# Mutating a nanobody at its interface with VacJ

The nanobody covered a surface of bacterial VacJ made of a helical patch, an adjoining ridge of glycines and aromatic residues, a nearby loop and an acidic C-terminal tail.

Target sequence: MLNRSALILRYKEPAVRWINKADPNPDGPAITLDDVNEERTVYLIDEEVADTPEQLRKWVKANFRPLFESELGGWYVDPDLWPRKLTLKLFDEWFTVECHTMIFDTVGGPIEDDEI

Starting nanobody: QVQLQESGGGLVQAGGSLRLSCAVSGSTSRIRFNGWYRQAPGKQREFVASISRRGRINYRDSVKGRFTISRDNAKNTVYLQMNSLKPEDTAVYYCNAIKLGGNLFAPDYDYWGQGTQVTVSS

Predicted complex (target, then binder):
Amino acid sequence: MLNRSALILRYKEPAVRWINKADPNPDGPAITLDDVNEERTVYLIDEEVADTPEQLRKWVKANFRPLFESELGGWYVDPDLWPRKLTLKLFDEWFTVECHTMIFDTVGGPIEDDEI
Amino acid sequence: QVQLQESGGGLVQAGGSLRLSCAVSGSTSRIRFNGWYRQAPGKQREFVASISRRGRINYRDSVKGRFTISRDNAKNTVYLQMNSLKPEDTAVYYCNAIKLGGNLFAPDYDYWGQGTQVTVSS
Repeated sequence: MLNRSALILRYKEPAVRWINKADPNPDGPAITLDDVNEERTVYLIDEEVADTPEQLRKWVKANFRPLFESELGGWYVDPDLWPRKLTLKLFDEWFTVECHTMIFDTVGGPIEDDEI
Repeated sequence: QVQLQESGGGLVQAGGSLRLSCAVSGSTSRIRFNGWYRQAPGKQREFVASISRRGRINYRDSVKGRFTISRDNAKNTVYLQMNSLKPEDTAVYYCNAIKLGGNLFAPDYDYWGQGTQVTVSS
């Protein structure tokens, strides 16, 4: 068993509305809830963080901003297109936090950053 | 590592068109953005256009409606179609890629091509 848990953000309707409204080139088809949830970033966190829902929530309260910025930056590189103030309330309105503890490595060997 | 090689620059008269290509090679998974920047002599490098991994496109205001960024994943190539060129578009154009690292709290990796000269004459 890996000494990590997986945190995934499931998008909610307010986040989808922002994706479409912030688009500086609005002549394409609108992005749907299904589109955004088709592929999500997996954030590895310490296994202890996922021990209880209370510990997970405490970690999210302390760390939501980097997660939020990572998601926003994946859609629009220009921060001027982002919400002006990234608050925990806004984060909770835009995302459901999913956490998974049963992680198996089917490859084996070291997990590496391929840029190092 | 990611390698970028631009091509398609040249001399063109005002009102003309050019298509720039950027061949992308190396470990290209997890590229977050591909983009084009330009630098005129004596000026700072400036953003021109970007396309995200998820297909969202952004342009500098002064090129909107004239320039089109696109990506052909089968060829690992990013394009900049430049129409209605003006002398003010004269610059060295650079292809750019931003690749995610494995640590969210560290900066992403930022890669640049060598540049291709675009010269627009009156």

Every binding outcome here rests on the computed assessment of a predicted structure, and nothing was measured. Residues are numbered sequentially along each chain, not by an antibody scheme. Each trial mutated the parent, the best nanobody up to that point.

## The aromatic ridge and its flanks

Trial 1 combined R32K, F33Y and L104N. R32 had hydrogen-bonded to target S70, F33 had covered target G73 through V77, and L104 had rested on target Y43 and P66. This variant's predicted binding was far weaker than the parent's. It could not be placed reliably on VacJ, so no contact could be blamed.

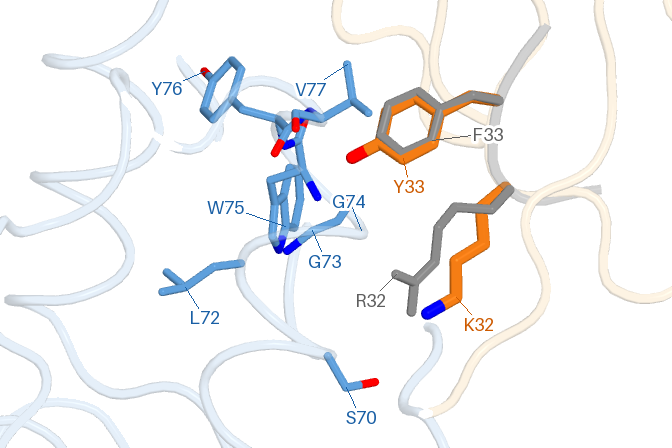
F33Y and R32K laid onto the parent's pose near target S70 and G73–V77, with old side chains gray, new ones orange and target residues blue. Only one of the repeated predictions is pictured each time, with dashes for its possible hydrogen bonds; only those that persist from model to model count as bonds in the text.

Trial 2 made R56P and G101S. R56 had formed a salt bridge with target D23 and lain against I31, W75 and Y76, while G101 had grazed target D113. As modeled, the pair greatly enhanced binding, and this variant became the parent. P56 kept the packing without the salt bridge, S101 remained peripheral, and binder S52 and R54 gained hydrogen bonds to the target backbone. Proline may have stiffened CDR2, but neither mutation was tested alone.

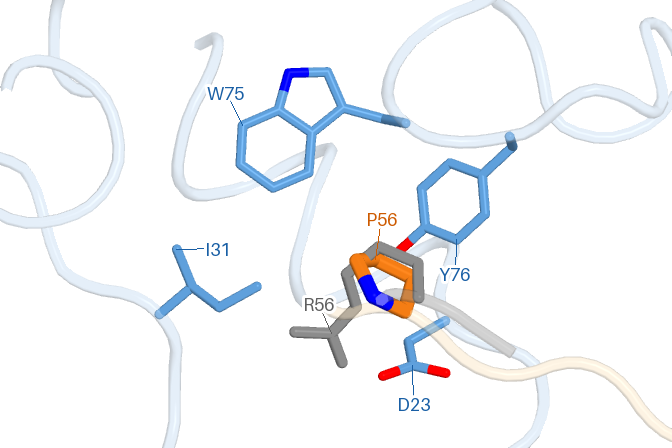
R56P beside target D23, I31, W75 and Y76.

Trial 3 introduced R30K, R32H and S52Y. R30 had paired with target D114, and R32 and S52 had bonded to the backbone of target S70 and G74, respectively. The predicted effect on affinity was detrimental. All three links disappeared, and Y52's new contacts with target Y76 and V77 apparently did not compensate.

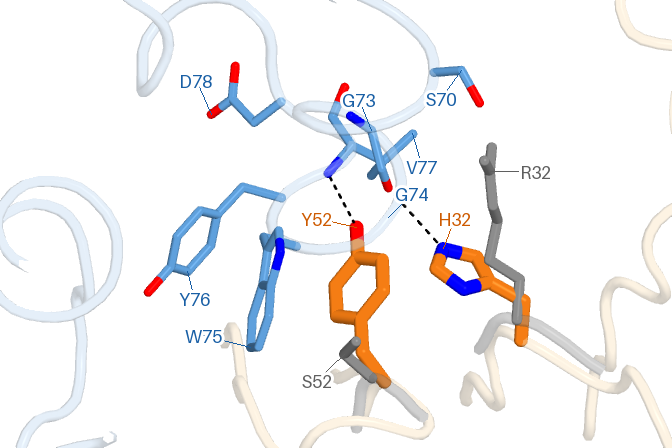
S52Y and R32H near target S70 and G73–D78.

Trial 4 made S52L, R54F and S101Y. S52 had bonded to target G74, R54 to the backbone of target V36 and E39, and S101 had brushed target D113. Predicted binding worsened sharply. No dependable bound structure emerged, leaving the cause open.

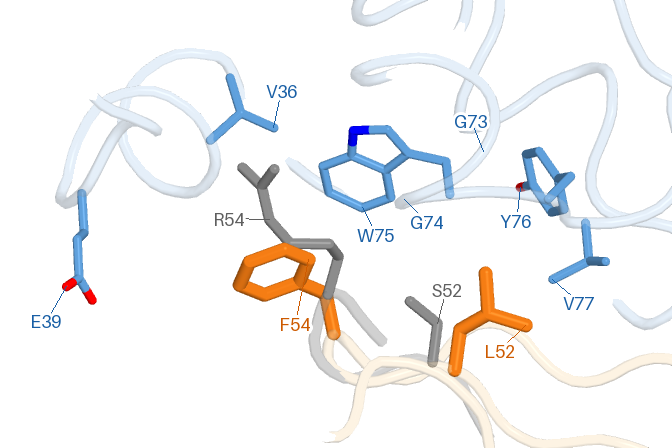
R54F and S52L near target V36, E39, G74 and W75.

## CDR2 and the acidic tail

Trial 5 combined R53K, I57Y and K99H. R53 had formed a salt bridge with target E39, K99 had done so with target D114 and E115, and I57's backbone had bonded to target N25. Computed binding was on par with that of the parent, which was kept. The salt bridges vanished, while the backbone bond survived. New links from binder R54 to target Y11 and E71 may have offset the loss.

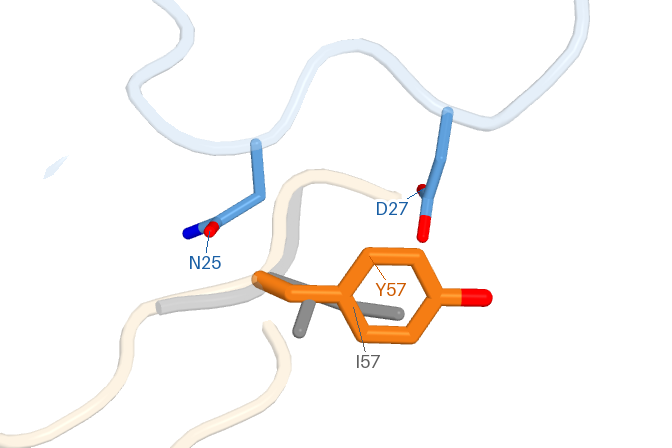
I57Y beside target N25 and D27.

Trial 6 made S52T, R54Q and Y109K. S52 had bonded to target G74, R54 to target V36 and E39, and Y109 to target D113. In the model, binding appeared essentially unaffected, and the parent stayed. T52 and Q54 both engaged target G74 and W75, and K109 bonded to the backbone of target E115. These polar replacements seemed to trade contacts about evenly.

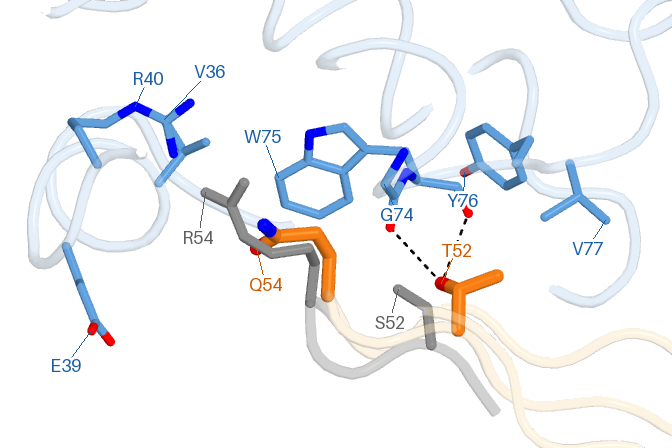
R54Q and S52T near target V36, E39, G74 and W75.

Trial 7 paired R30M with P56K. R30 had held target D114, and P56 had sat against target I31, W75 and Y76. The expected effect on affinity was unfavorable. K56 kept that packing and added a salt bridge to target D23, but M30 found no lasting partner. Removing a positive charge beside the acidic tail was a plausible cost.

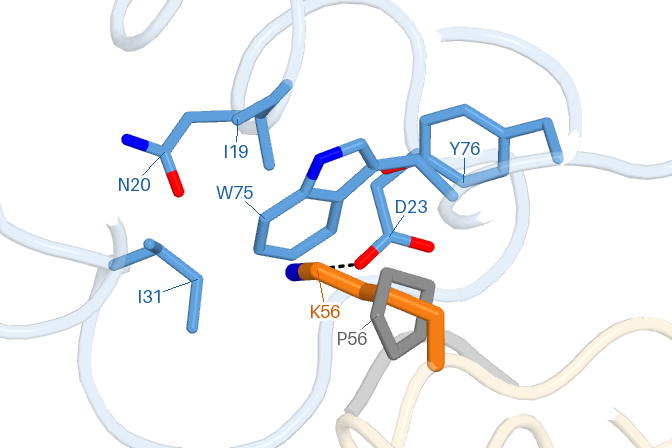
P56K beside target D23, I31, W75 and Y76.

Trial 8 introduced R54Y, I57T and Y109E. R54 had reached target V36, E39 and W75, I57 had bonded to target N25, and Y109 had contacted target D113 and E115. Modeled binding worsened. Y54 packed without arginine's hydrogen bonds, and T57 kept the backbone link. E109 put a negative charge beside the tail, and binder K99 and Y111 lost their bonds to target E115, suggesting repulsion.

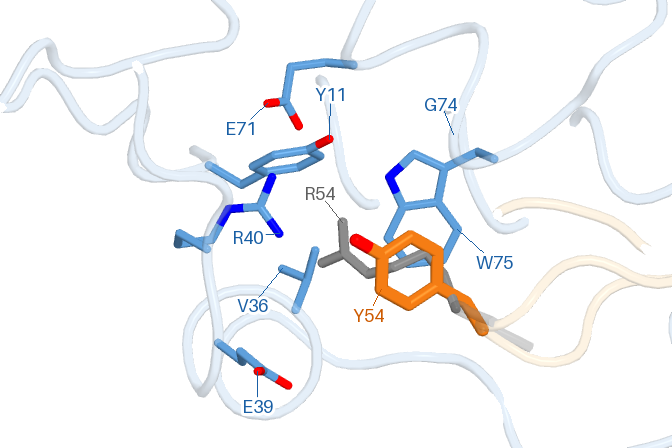
R54Y near target V36, E39, G74 and W75.

## The ridge and the neighboring loop

Trial 9 made S52R and I57V, at residues that had hydrogen-bonded to target G74 and N25, respectively. The variant was predicted to bind more weakly than the parent. R52 kept its bond and lay against target W75, but binder R54 lost its contacts and V57 only skimmed the loop. The long arginine may have crowded its CDR2 neighbors.

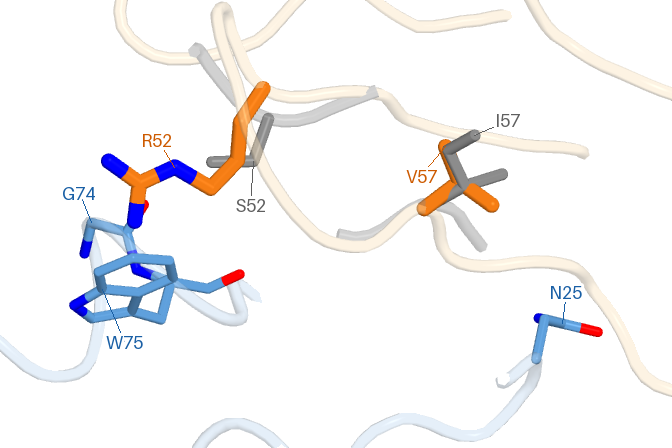
S52R and I57V near target N25, G74 and W75.

Trial 10 combined F33I, Y59I and L104G. F33 had spanned target G73, W75, Y76 and V77, Y59 had touched target N25, and L104 had touched target P66. The model indicated severely impaired binding. I33 reached only target V77 and G104 had no stable contact, although I59 still met target N25. Lost hydrophobic coverage was the likely cause.

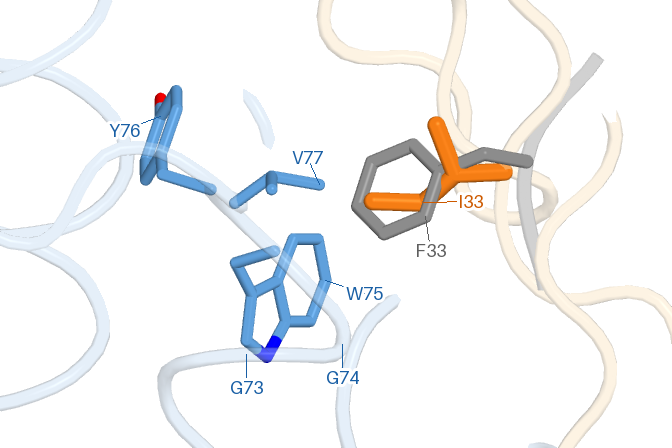
F33I against target G73–V77.

Trial 11 made R32L and P56R. R32 had bonded to the backbone of target S70 and leaned on G74, while P56 had contacted target I31, W75 and Y76. The computed effect on affinity was detrimental. R56 regained the salt bridge to target D23, whereas L32 kept only the packing. Leucine's inability to form side-chain hydrogen bonds may have mattered.

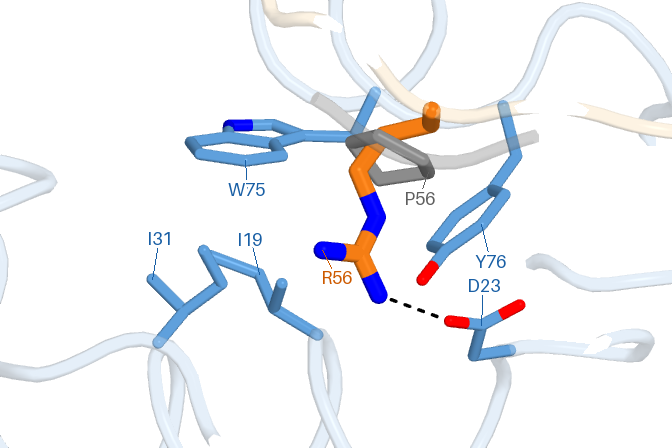
P56R beside target I19, D23, I31, W75 and Y76.

Trial 12 introduced R32Q, N58E and G102I. R32 had contacted target S70 and G74, N58 had rested on target P24, and G102 had lacked a steady partner. Predicted binding improved, and all three mutations were carried forward. Q32 still met target G74, E58 bonded to the backbone of target V77 despite the nearby negative D78, and I102 packed against target D113 and bonded to it through its backbone. Either new attachment could have supplied the gain.

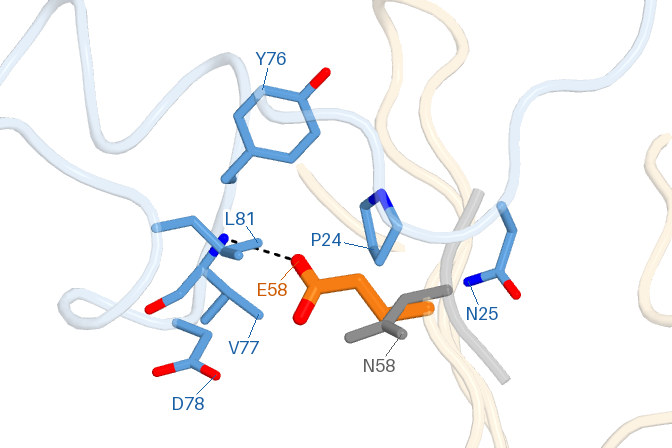
N58E near target P24, V77, D78 and L81.

Trial 13 made F33Y, P56R and I98V. F33 had touched target G73 and V77, P56 had touched target W75 and Y76, and I98 had made no consistent contact. Modeled binding was stronger than the parent's, so this variant replaced it. Y33 stayed on target V77, V98 remained out of contact, R56 recovered target D23 and I31, and binder S52 gained a hold on target W75. Since P56R had also appeared in a losing variant, any benefit probably depended on its companions.

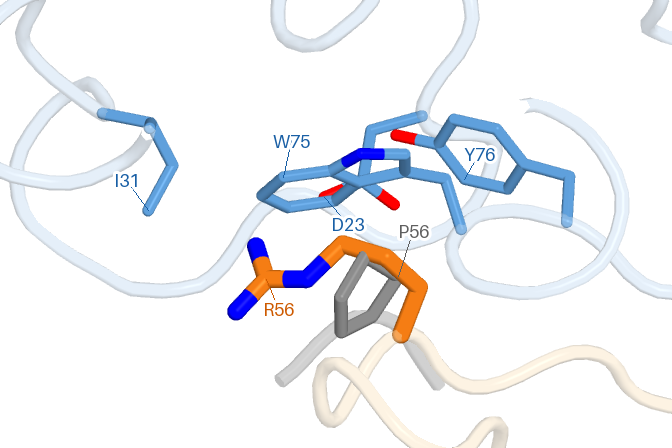
P56R beside target D23, I31, W75 and Y76.

## The ridge, helical patch and tail

Trial 14 combined R54W, R56S and L104A. R54 had bonded to target V36, E39 and G74, R56 had paired with target D23 while lying on the ridge, and L104 had covered target Y43, P66 and S70. Binding appeared greatly impaired in the model. W54, S56 and A104 retained only target W75, Y76 and Y43, respectively. Thinning both the CDR2 and CDR3 contacts probably outweighed new bonds from binder Y33.

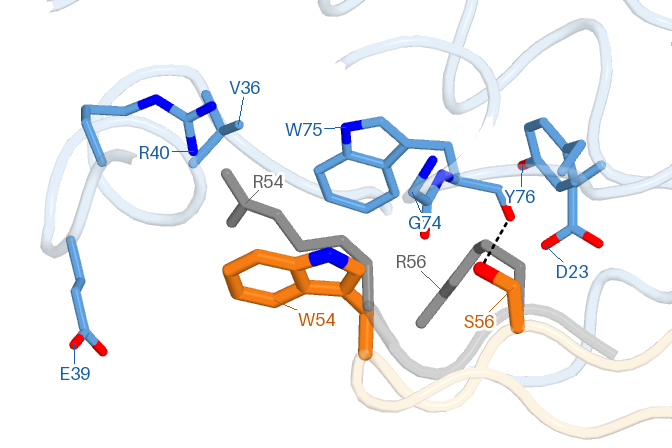
R54W and R56S near target D23, V36, E39, W75 and Y76.

Trial 15 made R54H and I57T. R54 had contacted target V36, E39, G74 and W75, and I57's backbone had bonded to target N25. The predicted effect on affinity was beneficial, and the variant became the parent. H54 kept only the G74 and W75 contacts, and T57 preserved the backbone bond. The contacts did not explain the gain, but they suggested that arginine's longer reach was dispensable.

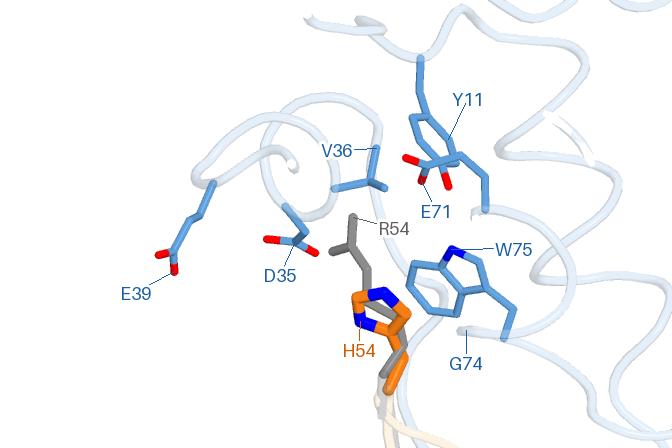
R54H near target V36, E39, G74 and W75.

Trial 16 introduced H54L, I102Y and Y111N. H54 had sat on target G74 and W75, I102 on target D113, and Y111 had packed against and bonded to target E115. Computed binding worsened greatly. L54 and Y102 kept their predecessors' contacts, but N111 fell short of the tail, and binder E58 lost target Y76. Removing Y111 was the most visible suspect, though it was not isolated.

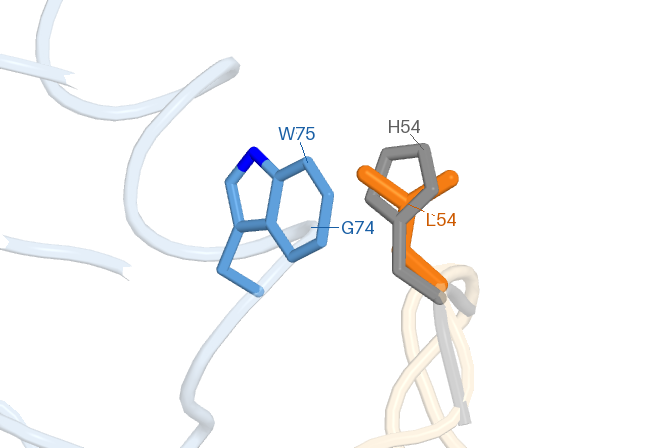
H54L against target G74 and W75.

Trial 17 made S27D, Q32V and I102T. S27 had hydrogen-bonded to target D114, Q32 to the backbone of target S70, and I102 had leaned on target D113. Predicted binding was far weaker than the parent's. T102 added a hydrogen bond, but D27 faced a like charge and V32 hardly reached the ridge. Repulsion and a loosened CDR1 probably both contributed.

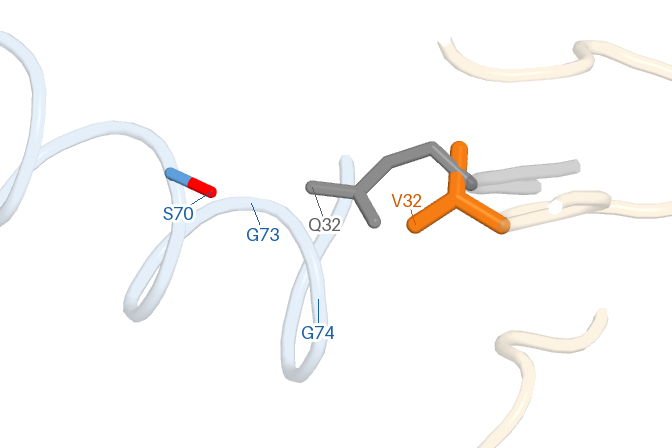
Q32V near target S70, G73 and G74.

Trial 18 paired S52F with K99H. S52 had bonded to the backbone of target G74 and W75, and K99 had formed salt bridges with target D114 and E115. As modeled, the pair strongly impaired binding. F52 spread over the ridge without hydrogen bonds, H99 held only target E115, and binder R30 and Q32 lost contacts. Because K99H had been tolerated in trial 5, the bulky phenylalanine seemed the likelier cause.

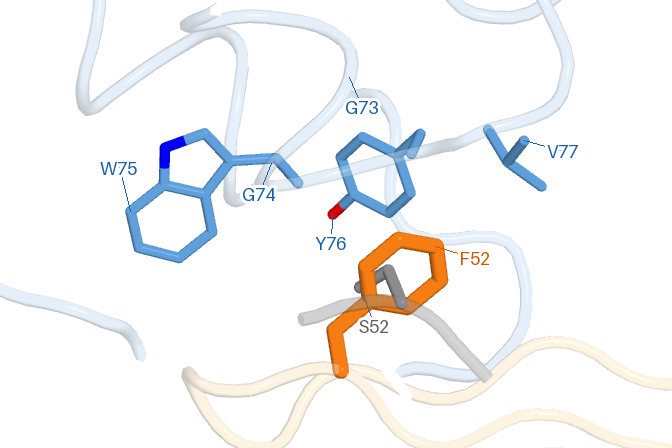
S52F against target G73–V77.

## The whole interface

The best design came from trial 15 and was predicted to bind far better than the starting nanobody, with a confidently modeled interface. It carried R32Q, F33Y, R54H, I57T, N58E, I98V, G101S and G102I, with position 56 back at arginine.

Final nanobody: QVQLQESGGGLVQAGGSLRLSCAVSGSTSRIQYNGWYRQAPGKQREFVASISRHGRTEYRDSVKGRFTISRDNAKNTVYLQMNSLKPEDTAVYYCNAVKLSINLFAPDYDYWGQGTQVTVSS

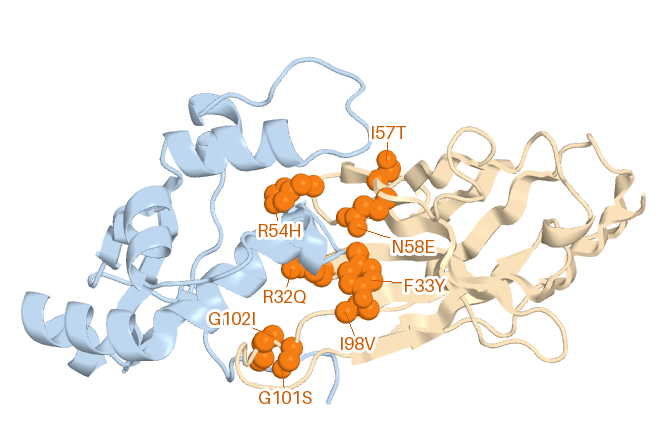
The final complex, with VacJ pale blue, the nanobody pale orange and side chains that differ from the start as orange spheres.

Because mutations always came in groups, the preferences at single positions are inferences. At the target's G73–V77 ridge, the predictions favored aromatic packing combined with hydrogen bonds to exposed backbone. On the binder, that meant phenylalanine or tyrosine at 33, glutamine at 32, glutamate at 58 and a small hydroxyl side chain at 52. Histidine or another polar residue suited 54. Position 56 accepted proline or arginine against target W75 and Y76, with arginine also reaching D23.

At the helical patch, the predictions favored keeping the binder's hydrophobic L104, alongside F105, which was never varied. At the target's D113–E115 tail, they favored positive charges and hydrogen-bond donors, supplied by binder S27, R30, K99, Y109 and Y111, with I102 adding packing.

The changes to avoid, judging by the variants predicted to bind more weakly, were bulk at binder position 52, large hydrophobic residues at 54, aliphatic residues at 32 or 33, smaller or polar residues at 104, loss of R30 or Y111, and acidic residues at 27 or 109 facing the tail.